# A minibinder for a Manduca sexta lipocalin/cytosolic fatty-acid binding domain protein

Target sequence: MAFLGKEYKLVKHENYDEFLKSLGLPNERVQEMLKNDETEKLVKNGDTYTFYYNSPSDKREVTFTPGLEFVEFVEEGEPIKSTYTIDGNTVHQVSSGSDRVANFTREYDGDNLVVTMTCDKWDGVARAYYKA

Starting binder, 73 residues: QRREERRYRRALRKIDREVERVLKENPGAKFSELFPKLSPSTQKELRELFRGASKAQAARIFRQFRRAYRRRQ

Structure prediction before any mutation:
């Protein structure tokens, strides 16, 4: 998988503010996330994979085994349950909170990454575009 | 079932020590940054417990982490 180990930098996003609001995030947090100049990288370690998210305001590491649900810690609110799957150059993520479900689809194509985001509490679609 | 209950209780006892260690080593770490900084064996143990946990059990584990974190703020 050629996308493993590559660092992808955020270039732009579409409807991301609406998506974040649909997750129930406070406006202050939404504004902070909208201004992030972030990168992400996916690394394989044996049977597990780790996403590294880096921005000036936040650093996150998320380790998963494809297909196995796990609990993610969040700064505020109830814990969320997430499942990641990998299908060729596509990584799917489903994250469930107490009353809503978000979906993230990462499509890797060479140096390009497009993340499509939806939430069951919102009619729209958000996208984030990254370049390696 | 009784083996899993003992594993669950053991994991809860470890949380306080692990959070203390992580925060001493990483002053100012956010709550969401704690899990990946736990020891590898503790991370694996917790992932296995979360896989089999009811909603109530998962909430208890999460509350223990948040409580341990808040005590050191």
């Amino acid at each position: 998988m050629a996308f493993l180990g590559k660092e992808y930098k955020l270039v732009k996003h579409e409807n991301y503010d609406e998506f974040l609001k649909s997750l129930g995030l406070p406006n202050e947090r939404v504004q902070e996330m909208l201004k992030n100049d972030e990168t992400e990288k996916l690394v394989k370690n044996g049977d597990t994979y780790t996403f590294y998210y880096n921005s000036p305001s936040d650093k996150r590491e998320v380790t998963f085994t494809p297909g196995l649900e796990f609990v993610e810690f969040v700064e505020e609110g109830e814990p969320i349950k997430s499942t990641y799957t990998i299908d060729g150059n596509t990584v799917h993520q489903v994250s469930s909170g107490s009353d809503r479900v978000a979906n993230f689809t990462r499509e890797y194509d060479g140096d390009n990454l497009v993340v499509t985001m939806t939430c069951d509490k919102w009619d729209g679609v958000a996208r984030a575009y990254y370049k390696a | 079932q009784r083996r899993e209950e003992r594993r669950y209780r053991r994991a809860l006892r470890k949380i306080d020590r692990e959070v203390e260690r992580v925060l001493k080593e990483n002053p100012g770490a956010k709550f969401s940054e704690l899990f990946p900084k736990l020891s590898p064996s503790t991370q694996k143990e917790l992932r296995e417990l979360f896989r089999g946990a009811s909603k109530a059990q998962a909430a208890r584990i999460f509350r223990q982490f948040r409580r341990a974190y808040r005590r050191r703020q």

The target site comprises strand residues Glu61, Phe70 to Glu72 and Lys81, and loop residues Leu68, Glu69 and Phe73 to Pro79. It mixes acidic and hydrophobic side chains. All structures and outcomes here come from computation, and none from experiment.

## Binder helices 2 and 4

Problem. The starting binder has no reliably predicted placement, so its contacts are unknown. What does F35M, in helix 2, do?

Solution. The candidate ranks worse. Its placement is also uncertain, so contacts cannot explain why.

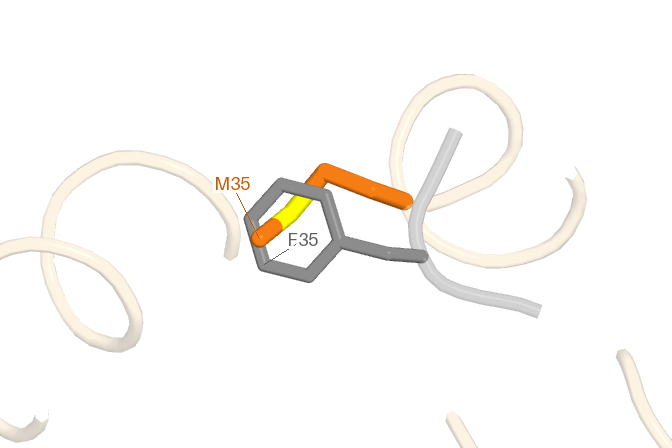
F35M, with the old binder overlaid on the new pose: old side chains are gray, new ones orange and target residues blue, though none is near enough to draw here. These views use one predicted model apiece and draw its polar contacts as dashes; the text follows the consensus of the predictions, so the two can differ.

Problem. How does the start fare with K30L in a loop and F62K in helix 4, neither position having dependable contacts?

Solution. It ranks worse. The binder still finds no convincing position, and the two effects cannot be separated.

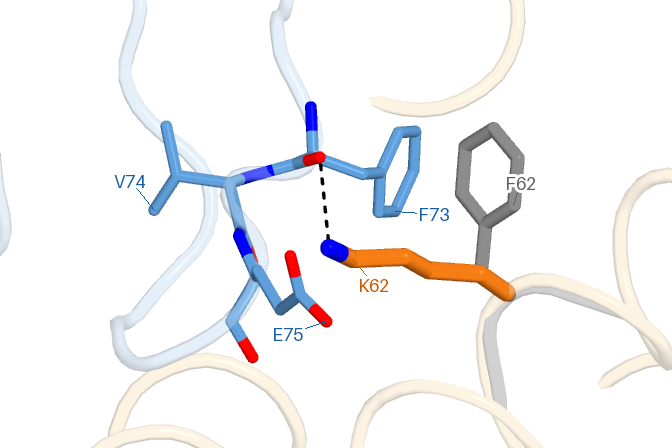
F62K, with the old binder overlaid on the new pose, near target Phe73, Val74 and Glu75.

Problem. F62Y adds a hydroxyl to that same helix 4 ring. What follows?

Solution. This candidate ranks far better and becomes the best design so far. The binder now has a credible pose, with Tyr62 resting against target Phe73 and Pro79 and hydrogen-bonding to the backbone of Val74. The hydroxyl probably fixes the ring's position on the loop, as phenylalanine cannot.

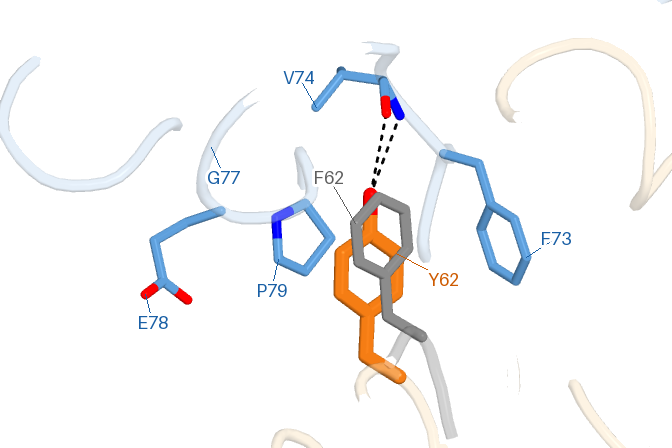
F62Y beside target Phe73, Val74 and Pro79.

## The target's loop and neighboring strands

Problem. In helix 4, Phe65 lies against target Phe73, and Arg66 hydrogen-bonds to the backbone of target Val74, Glu75 and Gly77. What do F65L and R66Y do together?

Solution. The pair ranks far worse, and the pose becomes unreliable. Tyrosine lacks arginine's charge and multiple donors, a plausible handicap at an acidic loop, though this candidate alone cannot assign blame.

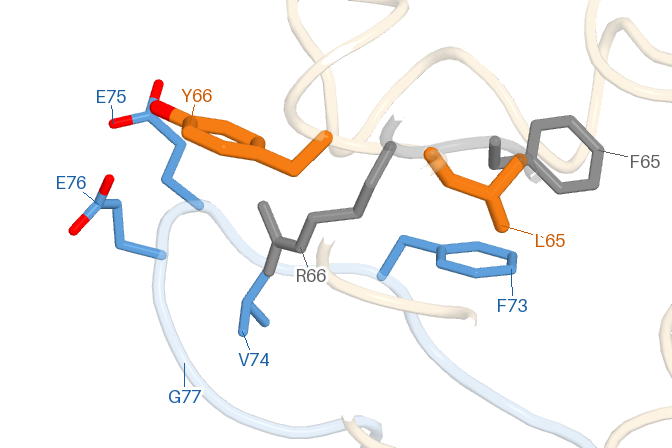
R66Y and F65L beside target Phe73 to Gly77.

Problem. Ser32, in helix 2, touches target Val74 and Glu75, bonding to the latter through both backbone and side chain. Arg47, in helix 3, contacts target Phe70 and hydrogen-bonds to the Thr63 backbone. How do S32D and R47K fare?

Solution. They rank far worse, leaving no trustworthy pose. Aspartate may be repelled by Glu75, but the shorter lysine could also contribute.

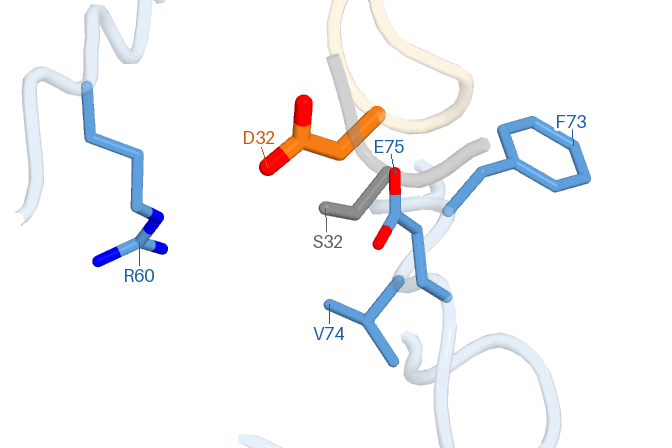
S32D near target Arg60, Phe73, Val74 and Glu75.

Problem. Pro36, in helix 2, only grazes target Glu61, while Phe65 meets target Phe73. What happens with P36N and F65L?

Solution. The candidate ranks better, and both substitutions are kept. Asn36 hydrogen-bonds to the Glu61 backbone, which proline has no donor to do. Leu65 still touches Phe73, although binder Phe50 no longer does. The new bond may explain the gain, but neither change is isolated. Leucine's acceptability here points to R66Y as the likelier cause of the earlier loss.

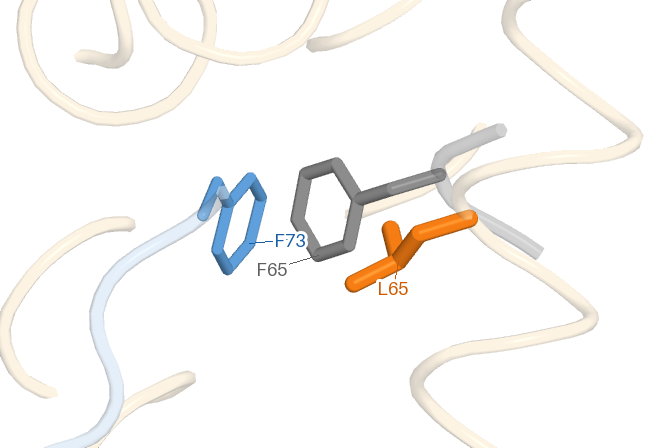
F65L beside target Phe73.

Problem. Arg47 contacts target Thr63 and Phe70, whereas Lys55, in helix 4, has no lasting partner. What is the effect of R47Q with K55D?

Solution. Together they rank better and join the best design so far. Gln47 lies against target Phe70 and Val71 and hydrogen-bonds to the Val71 backbone. Asp55 forms a salt bridge with target Lys81, which a lysine would tend to repel. Binder Phe50 regains Phe73, Arg51 bonds to the Glu69 backbone, and Arg66 leans on Glu76. Either substitution, or both, may improve the seating.

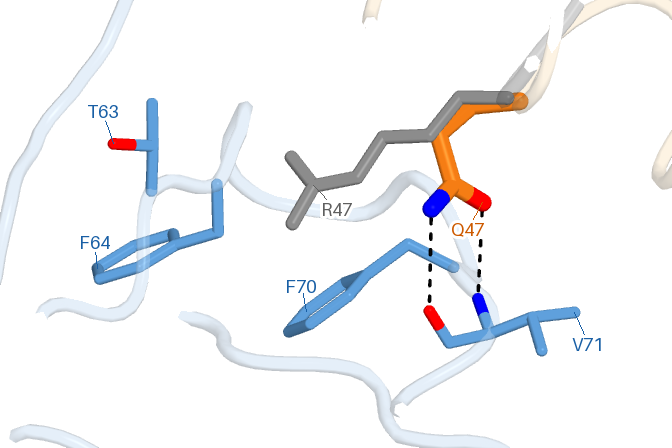
R47Q among target Thr63, Phe64, Phe70 and Val71.

## Binder helix 3 and the edges of the interface

Problem. Ile15, in helix 1, makes no persistent target contact, while Phe50, in helix 3, covers target Val71 and Phe73. How do I15A and F50L compare?

Solution. The result ranks worse. Leu50 retains both partners, but Arg66 stops leaning on Glu76. Leucine may fill the patch less fully, or alanine may weaken the binder's own packing.

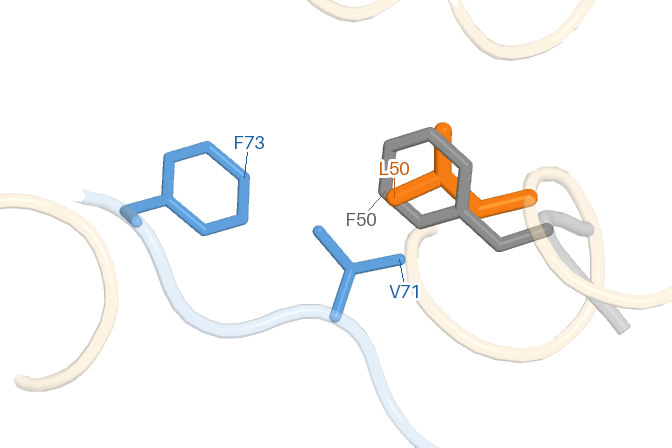
F50L beside target Val71 and Phe73.

Problem. Ala59, in helix 4, has no regular partner, and Arg66 engages target Val74 through Gly77. What comes of A59R and R66K?

Solution. The ranking is about the same, so neither is adopted. Arg59 and binder Arg63 both form salt bridges with target Glu78, while Lys66 keeps only the bond to the Glu75 backbone. The gains might offset the losses, or both might matter little.

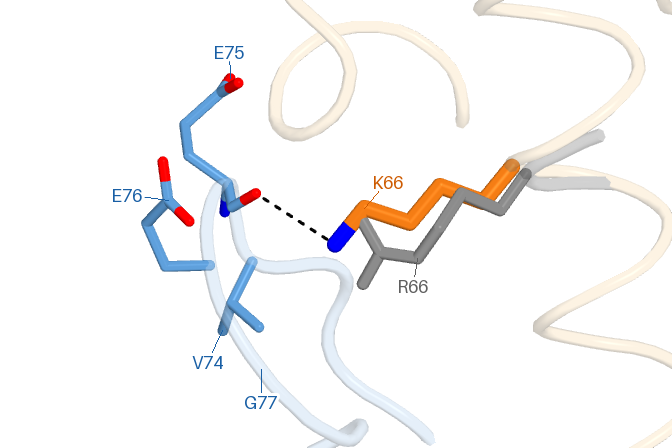
R66K beside target Val74, Glu75, Glu76 and Gly77.

Problem. Arg51, in helix 3, hydrogen-bonds to the backbone of target Glu69. What does the charge-preserving R51K do?

Solution. It ranks far worse. Lys51 holds no steady contact, and Arg66 loses its packing against Glu76. Arginine's reach and broad hydrogen-bonding group seem to matter more here than charge alone.

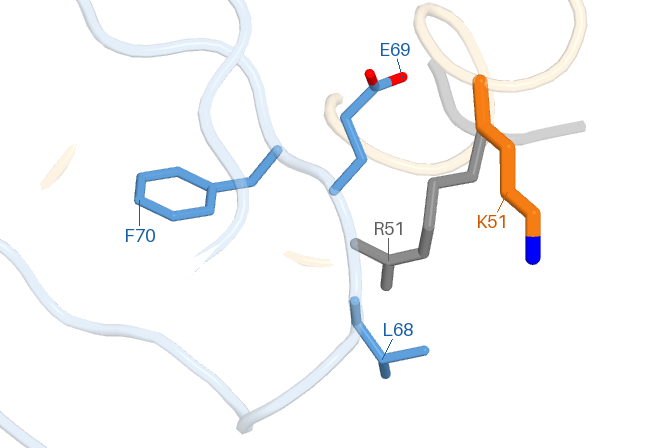
R51K near target Leu68, Glu69 and Phe70.

Problem. Arg66 bonds to three target backbone positions and touches Glu76. How does R66K fare by itself?

Solution. The ranking hardly moves, and Arg66 stays. Lys66 again bonds only to the Glu75 backbone, so a flexible, positive donor appears sufficient. By inference, the earlier Glu78 salt bridges added little.

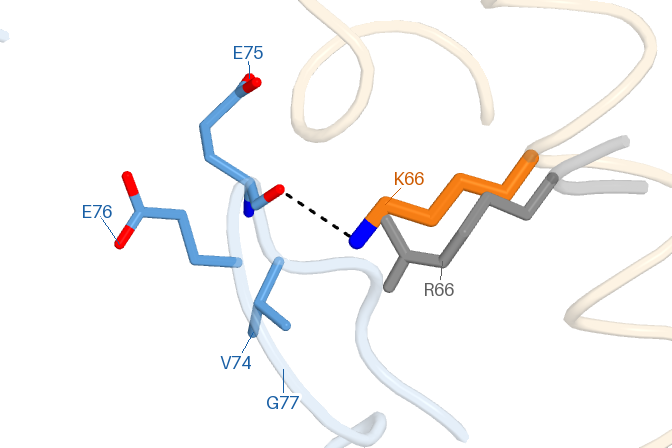
R66K alone, beside target Val74 to Gly77.

Problem. Neither Lys24 in helix 1 nor Glu33 in helix 2 consistently touches the target. What do K24R and E33N change?

Solution. The candidate ranks about level and is set aside. Neither new residue finds a partner, which probably explains the indifference.

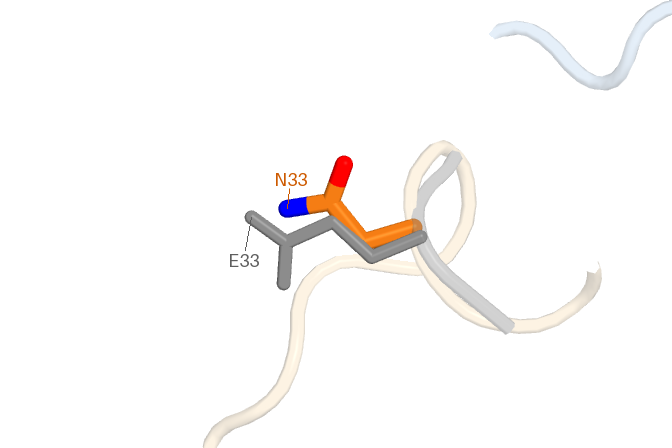
E33N, with no target residue near enough to draw.

## Around target Phe73 and its loop

Problem. Phe35, in helix 2, sits against target Phe73. What happens with F35L?

Solution. The design ranks far worse. Leu35 still reaches Phe73, and Tyr62 gains contact with Val74, but binder Phe31 and Phe50 both lose Phe73, and Asn36 loses its Glu61 bond. The ring at 35 seems to organize its neighbors.

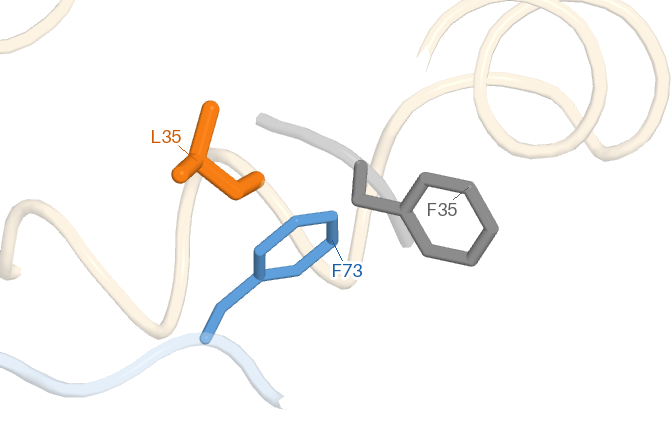
F35L beside target Phe73.

Problem. Tyr62 touches target Phe73 and Pro79 and bonds to Val74. Arg70, also in helix 4, forms a salt bridge with target Glu76. How do Y62M and R70H fare?

Solution. This pair ranks far worse. Met62 keeps the packing without the hydrogen bond, and His70 offers a hydrogen bond in place of the salt bridge. Binder residues 30 to 32 lose several contacts with Glu75, despite new ones with target Ser57 and Glu76. Either substitution could have loosened the hold on the loop.

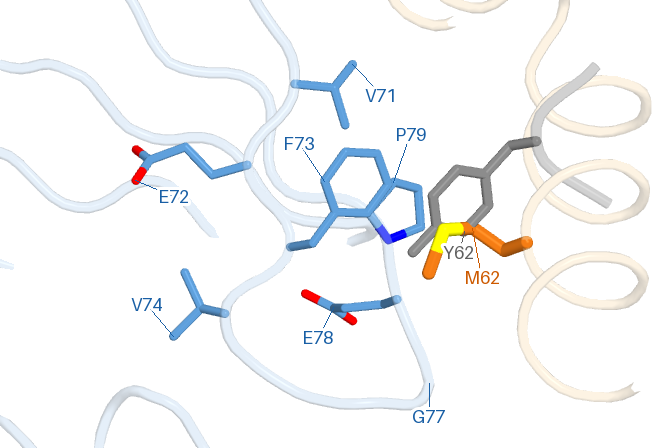
Y62M near target Phe73, Val74 and Pro79.

Problem. Phe50 and Tyr62 share target Phe73, with Phe50 also touching Val71 and Tyr62 reaching Pro79 and Val74. What do F50L and Y62H do?

Solution. They rank worse. Both keep their packing partners, but the shorter His62 misses the Val74 backbone. The bridge from Asp55 to Lys81 and the packing of Arg66 on Glu76 also disappear. Smaller side chains may seat the binder less well, though their shares are unknown.

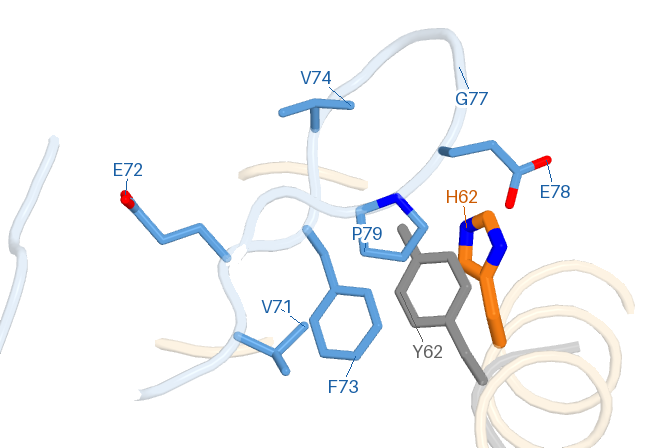
Y62H near target Phe73, Val74 and Pro79.

Problem. Phe35 contacts target Phe73, and Arg51 bonds to the Glu69 backbone. What follows from F35Y and R51H?

Solution. The candidate ranks worse. Tyr35 stays on Phe73, but His51 has no stable partner, and binder Lys30 leaves Glu75. As with lysine at 51, the missing Glu69 bond is a likely cost, though tyrosine's effect is not isolated.

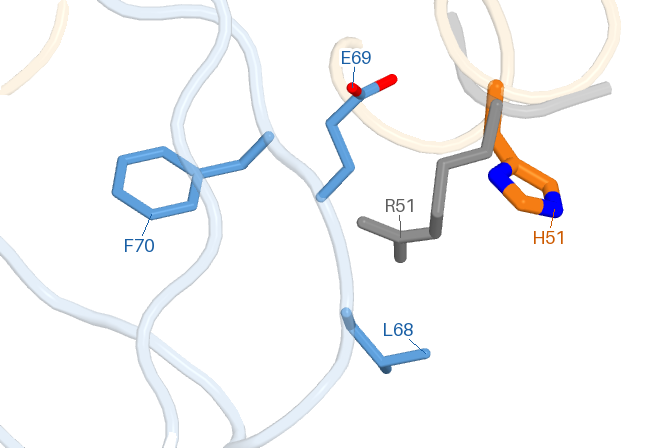
R51H near target Leu68, Glu69 and Phe70.

Problem. Asp55 pairs with target Lys81, and Arg66 holds target Val74 through Gly77. What is the result of D55E and R66P?

Solution. It ranks far worse, with no dependable pose. Proline cannot donate hydrogen bonds and probably distorts helix 4, though the longer glutamate may contribute too.

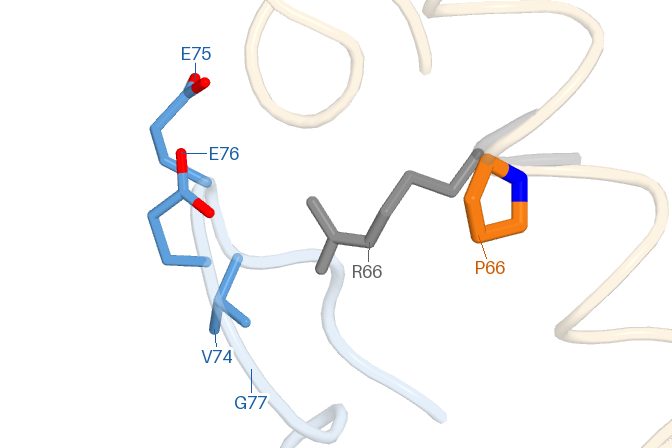
R66P, with the variant overlaid on the earlier design's pose, beside target Val74 to Gly77.

## What the target wants

The best design overall carries P36N, R47Q, K55D, F62Y and F65L. It ranks far better than the start and has a confidently predicted interface.

Final sequence: QRREERRYRRALRKIDREVERVLKENPGAKFSELFNKLSPSTQKELQELFRGASDAQAARIYRQLRRAYRRRQ

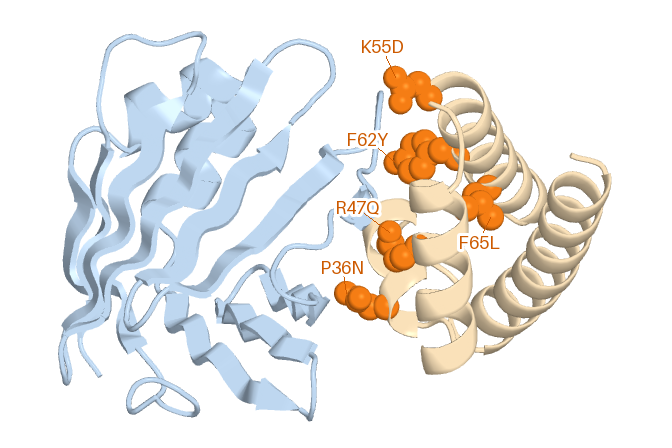
The final complex, with the target pale blue, the binder pale orange and side chains that differ from the start as orange spheres.

The predictions favor surrounding target Phe73 with hydrophobic binder residues: Phe31, Phe35, Leu46, Phe50, Tyr62 and Leu65. The clearest preferences are tyrosine at 62, which both packs and hydrogen-bonds, and phenylalanine over leucine at 35. Phenylalanine may also be preferable at 50, while leucine serves at 65.

Around that cluster, the models favor donors to the target's backbone: arginine at 51 for Glu69, arginine or lysine at 66 for the loop around Glu75, and, on evidence from paired substitutions, Asn36 for Glu61 and Gln47 for Val71. Binder Ser32 bonds to Glu75, and Asp55 and Arg70 complement target Lys81 and Glu76.

The predictions argue against lysine at 51 and leucine at 35 and, less directly, against aspartate at 32, tyrosine or proline at 66, and losing the hydroxyl at 62. Extra salt bridges to Glu78 bring no evident benefit.